A loop phenylalanine, just past the end of a hydrophobic strand, is the most distinctive residue of this site on a seed-plant NAD(P)H dehydrogenase (quinone). The binder is a 126-residue nanobody. All structures and binding outcomes described here come from computation, not measurement.

Target sequence: MATKVYIVYYSMYGHVEKLAEEIKKGADSVEGVEATLWQVPETLSEDVLIKMNTPPKSEVPIIEPRQLADADALILGFPTRYGMMAAQFKAFLDATD

Starting nanobody: QVQLVESGGGLVQAGDSLRLSCAASGRTFSDYSMGWFRQALGKEREFVAVIFSSGGTTYYTDSVKGRFTISRDNAKNTVYLQMNSLKPEDTAVYYCARLQGLGSFVSLRKNGYNYWGQGTQVTVSS

Predicted complex (target, then binder):
Amino acid sequence: MATKVYIVYYSMYGHVEKLAEEIKKGADSVEGVEATLWQVPETLSEDVLIKMNTPPKSEVPIIEPRQLADADALILGFPTRYGMMAAQFKAFLDATD
Amino acid sequence: QVQLVESGGGLVQAGDSLRLSCAASGRTFSDYSMGWFRQALGKEREFVAVIFSSGGTTYYTDSVKGRFTISRDNAKNTVYLQMNSLKPEDTAVYYCARLQGLGSFVSLRKNGYNYWGQGTQVTVSS
């Protein structure tokens, strides 16, 4: 019975995603642990993302709020700006209520 | 360097409410996310709720959603857990904790928290 770890992140420019991939490698190296990567939904429109020169989103699946309950452990990743959680991550957590 | 002191626990009947408080010492309370954990006899300490420093976003374990509310008062350096519709299954020692780190990643398991209170007992009789 593997411990299910969800690594749930928002990444605008790929930096948080790269760290998330490294965290998954570390977690999967532990016997009895199975780590899964998830992205949270984007909240910015496509035209805004283009204006910001963001790269395309990766193929990592988008998590739905109800799926958080399937995990035994959560690791949350988000960019911080001026000490603030990214709005996309805040919106996702707000939807879990 | 940070001290956390819980209060408000007690013996209540199923269906009752209790409000736990956690007073934090030290500066920069508002910069840190705060959580509540609980530990029932013979079990591991488990996550209950977190309130993040930015914007007051909250997240709860499934078994308490809709019944428990975490909140904070940054002016008083205090975090609260309002517990409604209590069940015997909620019987535990409740711990306040401060989330470790301000980096891009945090863990919501107990290893993600670096300061803990001494705990307050909540007992819910049927």
């Amino acid at each position: 019975m593997a411990t299910k770890v969800y690594i749930v992140y928002y990444s605008m420019y790929g930096h948080v995603e790269k760290l998330a991939e490294e965290i998954k490698k570390g977690a999967d190296s532990v016997e009895g642990v199975e780590a899964t990567l998830w992205q949270v939904p984007e909240t910015l429109s496509e035209d805004v993302l283009i204006k910001m020169n963001t790269p395309p989103k990766s193929e990592v699946p988008i998590i739905e709020p109800r799926q958080l309950a399937d995990a035994d452990a959560l690791i949350l990743g988000f960019p911080t700006r001026y000490g603030m959680m990214a709005a996309q991550f805040k919106a996702f957590l707000d939807a879990t209520d | 360097q940070v001290q956390l002191v819980e209060s408000g626990g007690g013996l209540v009947q199923a269906g009752d409410s209790l409000r736990l408080s956690c007073a934090a010492s030290g500066r920069t309370f508002s910069d840190y996310s705060m959580g509540w954990f609980r530990q029932a006899l013979g079990k591991e300490r488990e996550f209950v709720a977190v309130i993040f420093s930015s914007g007051g976003t909250t997240y709860y374990t499934d078994s308490v959603k809709g019944r428990f509310t975490i909140s904070r008062d940054n002016a008083k350096n205090t975090v609260y857990l309002q517990m409604n519709s209590l069940k015997p299954e909620d019987t535990a020692v409740y711990y306040c904790a401060r989330l470790q780190g301000l980096g891009s990643f945090v863990s919501l398991r107990k290893n993600g928290y670096n300061y803990w209170g001494q705990g307050t007992q909540v007992t819910v009789s049927s």

Residues are numbered sequentially along each chain, not by an antibody scheme. Every edit is made in the binder, on the parent sequence, meaning the best design so far.

Design 1 carries Ser54→Tyr + Ser104→Leu, and its predicted hold on the target is far looser than the parent's. In the parent, CDR2 Ser54 touches target Met84 and hydrogen-bonds to the Met85 backbone, while CDR3 Ser104 pairs backbone to backbone with target Phe78. The variant has no reliable pose, perhaps because larger side chains crowd these close approaches.

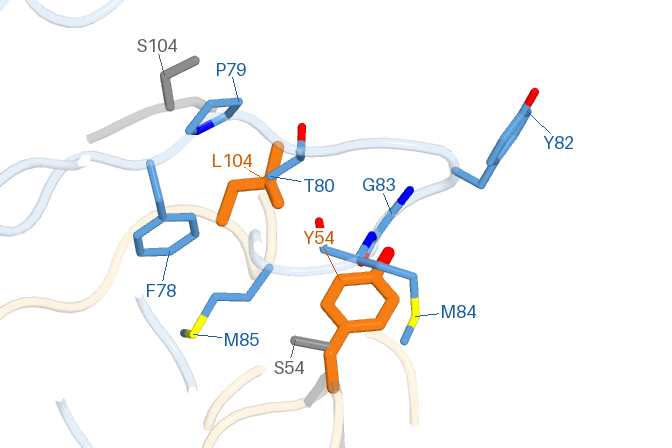
Ser54→Tyr + Ser104→Leu overlaid on the parent pose near target Phe78, Met84 and Met85, with old side chains gray, new ones orange and target residues blue. The close-ups each come from a single predicted structure, whose polar contacts are dashed; the text goes by what most predictions agree on, which may be fewer bonds.

Modelling design 2, Phe52→Val + Tyr59→Leu + Ser104→Phe + Phe105→Tyr, suggests much poorer binding. The parent's Phe52 rests on target Met85 and Leu93, and its Tyr59 on Leu68, Leu74 and Thr96. Its Phe105 fills a hydrophobic pocket between the target's helix (Val16, Leu19, Ala20, Ile23) and strand (Ile75, Leu76, Gly77). With all these aromatic residues altered together, the model cannot place the binder, and no one edit can be blamed.

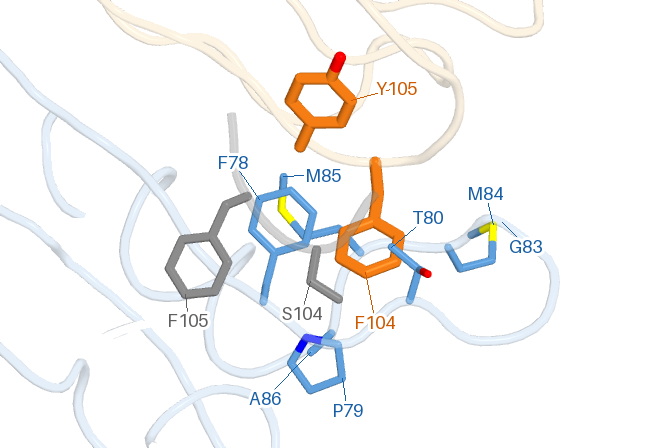
Ser104→Phe and Phe105→Tyr overlaid on the parent pose, with target Phe78, Met84 and Met85.

In design 3, Phe52→Tyr + Ser107→Trp greatly reduces predicted affinity, and no dependable pose remains. Tyrosine would bring a hydroxyl to the nonpolar surface of target Met85 and Leu93. Tryptophan adds considerable bulk where CDR3 Ser107 only grazes target Leu74 and Ile75.

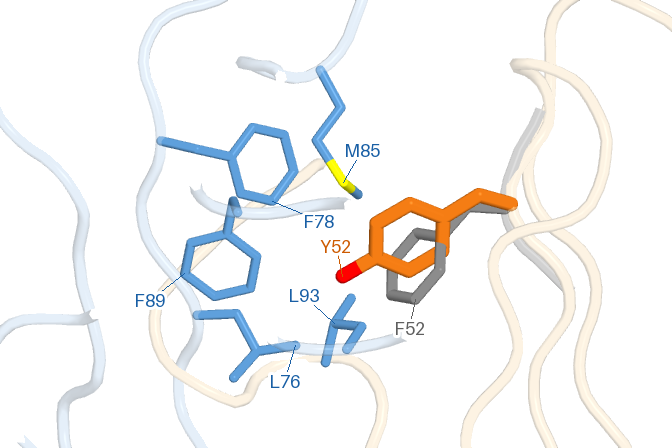
Phe52→Tyr overlaid on the parent pose, with target Phe78, Met85 and Leu93.

For design 4, carrying Leu102→Arg + Phe105→Ala, the computed association is strongly disfavored relative to the parent. Leu102 in CDR3 has no lasting target contact, whereas alanine at 105 would leave the target's pocket largely empty. That cavity is the more obvious explanation for the unsettled pose, although the new charge may contribute.

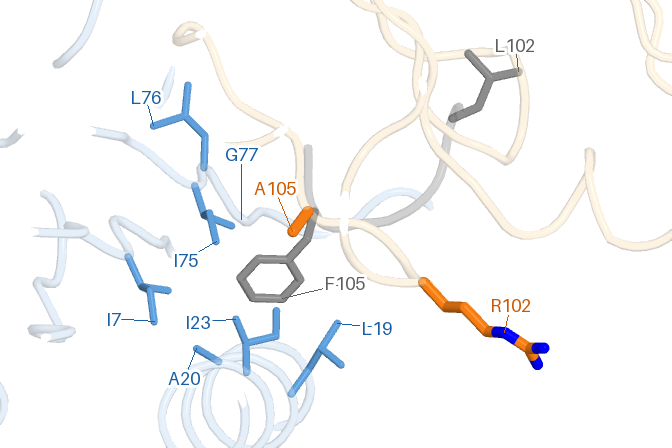
Leu102→Arg + Phe105→Ala, with target Leu19, Ala20, Ile23 and Ile75.

Design 5 introduces Thr57→Lys + Val106→Trp, and the expected effect is a far looser hold. In the parent, CDR2 Thr57 contacts target Leu93, and Val106 shares a backbone hydrogen bond with target Leu76. The variant's placement is uncertain. Lysine is a poor match for a leucine surface, and tryptophan gives up the β-branching that suits strand pairing.

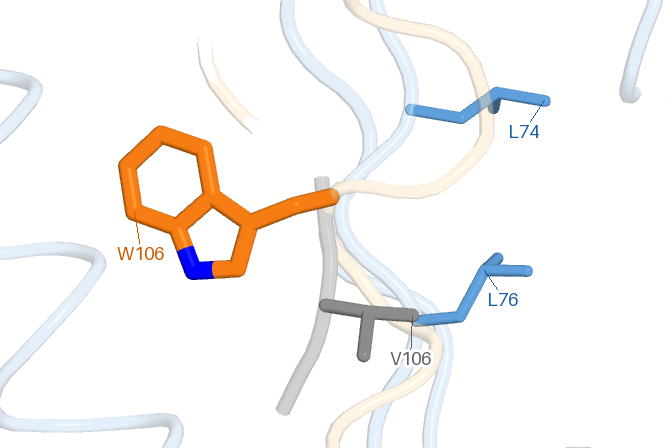
Val106→Trp overlaid on the parent pose, with target Leu74 and Leu76.

Judged against the parent, design 6, Ser104→Asp + Phe105→Tyr, has a much weaker predicted grip. Neither the backbone bond to target Phe78 nor the pocket contacts can be assigned in the variant. Burying a tyrosine hydroxyl among aliphatic side chains is plausibly costly, and the adjacent carboxylate may add to the penalty.

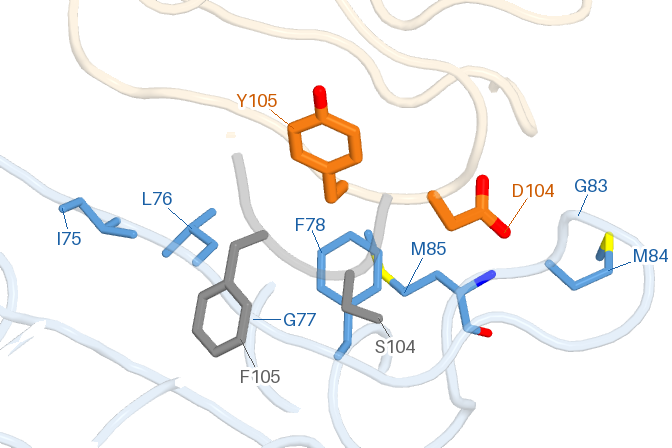
Ser104→Asp + Phe105→Tyr overlaid on the parent pose, with target Ile75, Leu76, Gly77 and Phe78.

The calculation for design 7, Leu102→Phe + Phe105→Leu, suggests far poorer binding, with no trustworthy pose. Leucine keeps position 105 hydrophobic but is smaller and lacks the flat ring. If this edit is responsible, the target's pocket requires shape as well as hydrophobicity.

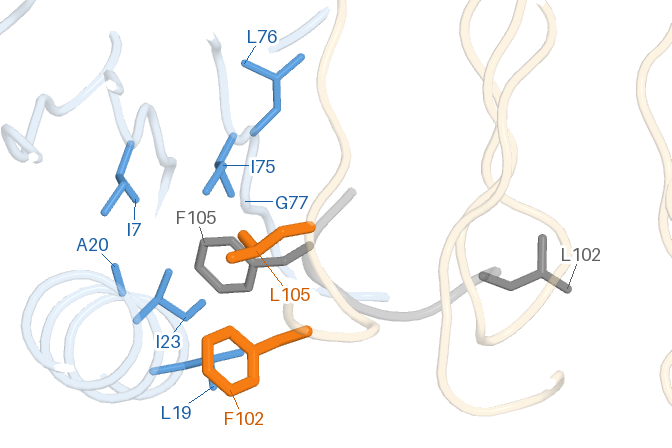
Leu102→Phe + Phe105→Leu, with target Leu19, Ala20, Ile23 and Ile75.

In design 8, Phe52→Val + Gly55→Leu + Ser107→Ile + Arg109→Phe sharply lowers modelled affinity. Valine removes the ring that covers target Met85 and Leu93. The other edits put bulky hydrophobic groups where Gly55 brushes target Lys90, Ser107 skirts the target strand and Arg109 meets target Ala73. No clear pose is available to separate these effects.

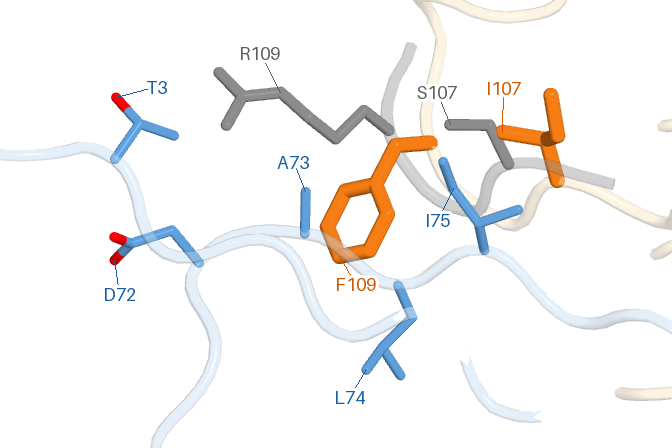
Ser107→Ile and Arg109→Phe, with target Asp72, Ala73, Leu74 and Ile75.

For design 9, carrying Thr28→Asn + Tyr113→Phe, the predicted association is favored over the parent. Neither position 28 in CDR1 nor position 113 in CDR3 holds a steady target contact before or after, so the contacts do not explain the gain. Both edits enter the parent sequence.

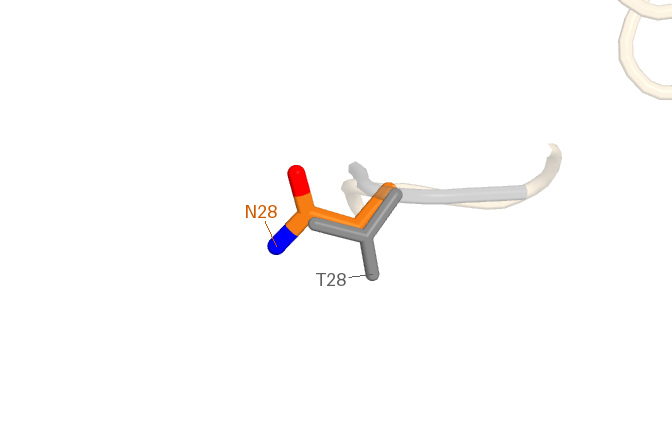
Thr28→Asn, with no target residue near enough to be drawn.

Design 10 makes the edits Phe52→Trp + Ser107→Leu, and the computed hold is far looser. The model finds no secure placement. Position 52 has now been made smaller, more polar and larger, always in losing designs, which suggests a close fit of phenylalanine to target Met85 and Leu93. However, most of those designs also enlarge Ser107.

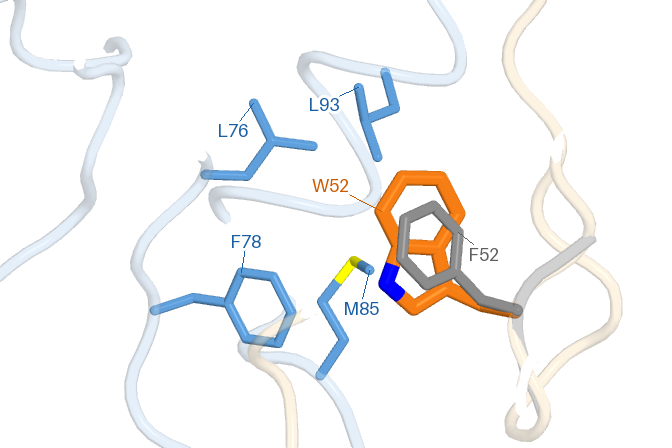
Phe52→Trp overlaid on the parent pose, with target Leu76, Phe78, Met85 and Leu93.

Against the parent, design 11, Leu108→Gly + Arg109→Lys, is predicted to hold the target much more loosely. Leu108 bonds to the backbone of target Leu74 and lies against Leu74 and Leu76, while Arg109 touches target Ala73. Glycine removes a side chain and makes the paired segment more flexible, a likelier cause of the ill-defined pose than the conservative lysine edit.

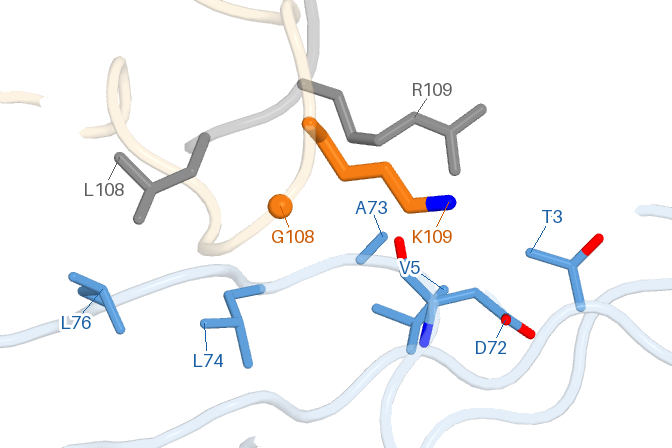
Leu108→Gly + Arg109→Lys overlaid on the parent pose, with target Ala73, Leu74 and Leu76.

Modelling design 12, Ser54→Gly + Leu102→Phe, suggests much better binding. Where Ser54 leaned on target Met84, glycine only skims Gly83 and Met84. Phe102 reaches target Ile23, which leucine did not, and the binder's Phe52 gains contact with target Phe78. Glycine may let CDR2 settle differently while the new ring extends the hydrophobic contact, but their shares are unresolved. Since design 7 also contained Phe102, its loss probably reflects Leu105. Both edits are carried forward.

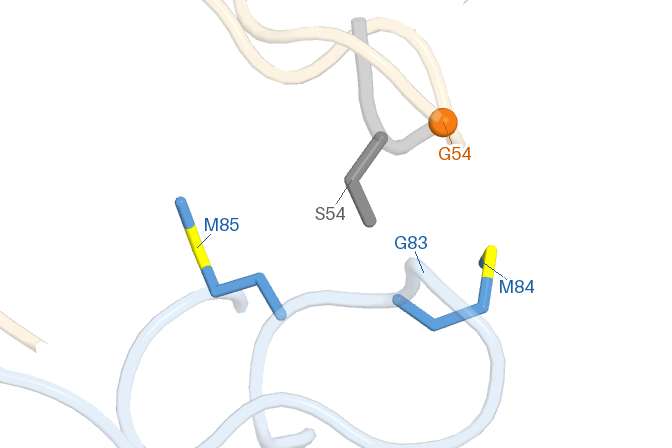
Ser54→Gly, with target Gly83, Met84 and Met85.

In design 13, Ser104→Asp + Lys110→Val reduces predicted affinity. Asp104 keeps the backbone bond to target Phe78 and adds contact with Val16 and Phe78, while CDR3 position 110 stays out of steady contact. The added contact may not repay the cost of placing a charge against nonpolar groups. Aspartate is compatible with a defined pose here, which points to Tyr105 as the greater problem in design 6.

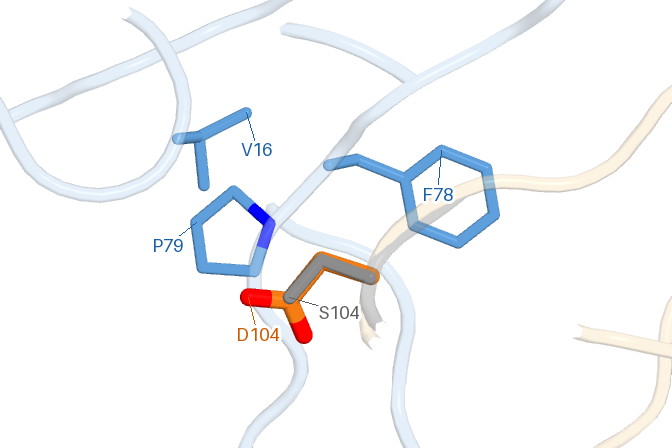
Ser104→Asp, with target Val16, Phe78 and Pro79.

For design 14, carrying Ser53→Gln + Thr57→Phe, the modelled association is heavily disfavored. In the current parent, Ser53 lightly touches target Gly83, and Thr57 nestles against target Met85, Lys90 and Leu93, hydrogen-bonding to Lys90. Phenylalanine has no hydroxyl to offer, and both replacements are larger, which may explain the lack of a convincing pose.

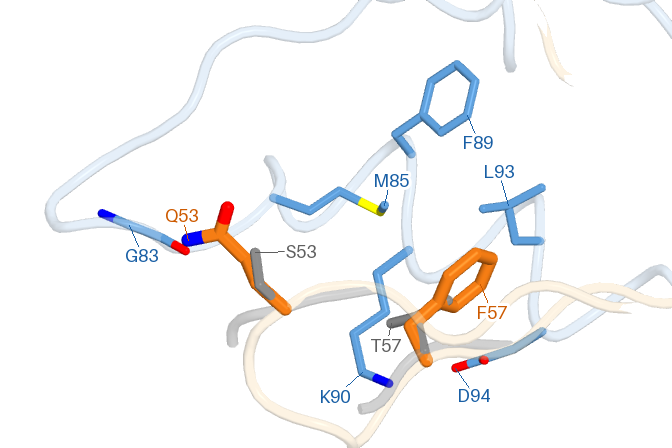
Ser53→Gln + Thr57→Phe overlaid on the parent pose, with target Gly83, Met85, Lys90 and Leu93.

Design 15 introduces Ser104→Met + Phe105→Ser, and the expected hold is far looser. Met104 touches target Val16, but the backbone bond to Phe78 is gone. Ser105 makes only glancing contact with target Leu19, Ile23, Ile75 and Leu76. The binder's Phe102 also loses target Ile23, and its Leu108 stops resting against target Leu74, suggesting that an unfilled pocket loosens the surrounding loop.

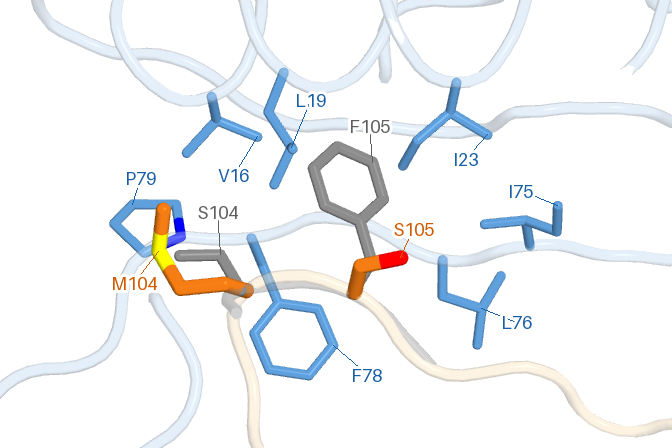
Ser104→Met + Phe105→Ser, with target Val16, Leu19, Ile23 and Phe78.

Judged against the parent, design 16, Gly101→Phe + Arg109→Ser + Lys110→Val + Asn114→Asp, has a firmer predicted hold. Phe101 in CDR3 meets target Phe78, where glycine had no lasting contact. Ser109 gives up the arginine's contact with target Ala73 and its hydrogen bond to the Asp72 backbone, and positions 110 and 114 remain without steady partners. The packing of binder Phe102 against target Ile23, and of binder Leu108 against target Leu74, also disappears. The new aromatic pairing plausibly outweighs these losses, although no variant isolates it. All four edits are kept.

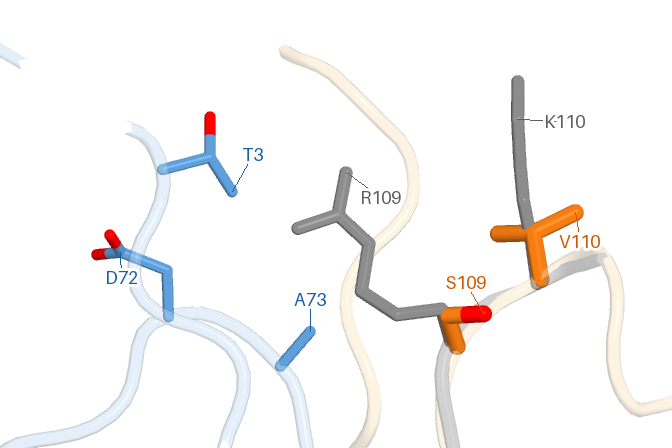
Arg109→Ser and Lys110→Val, with target Thr3, Asp72 and Ala73.

Design 16 is the best overall, combining its own edits with those of designs 9 and 12. Its modelled interface is confident, and its predicted binding is far better than that of the starting nanobody.

Final sequence: QVQLVESGGGLVQAGDSLRLSCAASGRNFSDYSMGWFRQALGKEREFVAVIFSGGGTTYYTDSVKGRFTISRDNAKNTVYLQMNSLKPEDTAVYYCARLQFFGSFVSLSVNGFDYWGQGTQVTVSS

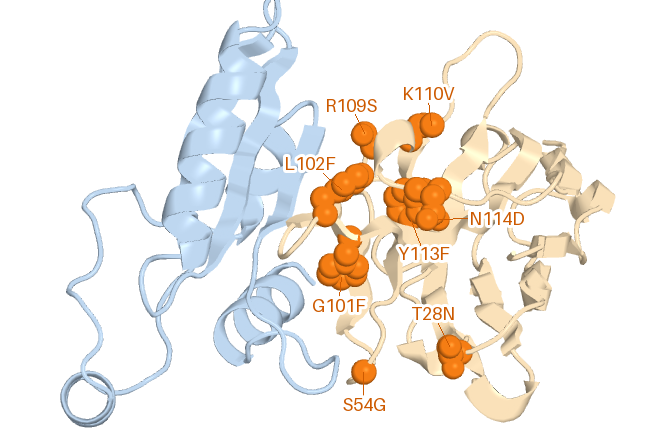
The final complex, with the target pale blue, the binder pale orange and side chains that differ from the start shown as orange spheres.

The predictions favor a binder whose CDR3 pairs with the target strand, through backbone bonds from Ser104, Val106 and Leu108 to target Phe78, Leu76 and Leu74, respectively. They favor phenylalanine at 105 in the helix–strand pocket, aliphatic side chains at 106 and 108 against target Leu76, and phenylalanines at 52 and 101 around target Phe78. Binder Thr57 supplies a compact polar partner for target Lys90, Tyr59 covers target Leu68, Leu74, Leu93 and Thr96, and framework Lys65 bonds to the Thr96 backbone. Glycine at 54 and phenylalanine at 102 are favored as a pair, while arginine at 109 appears dispensable.

Because the edits were always combined, the cautions are inferences. The predictions disfavor replacing binder Phe52 or Phe105, even with another aromatic residue, as well as added bulk at 53, 54, 57 or 107, bulk or charge at 104, and tryptophan at 106 or glycine at 108 in the strand-pairing segment.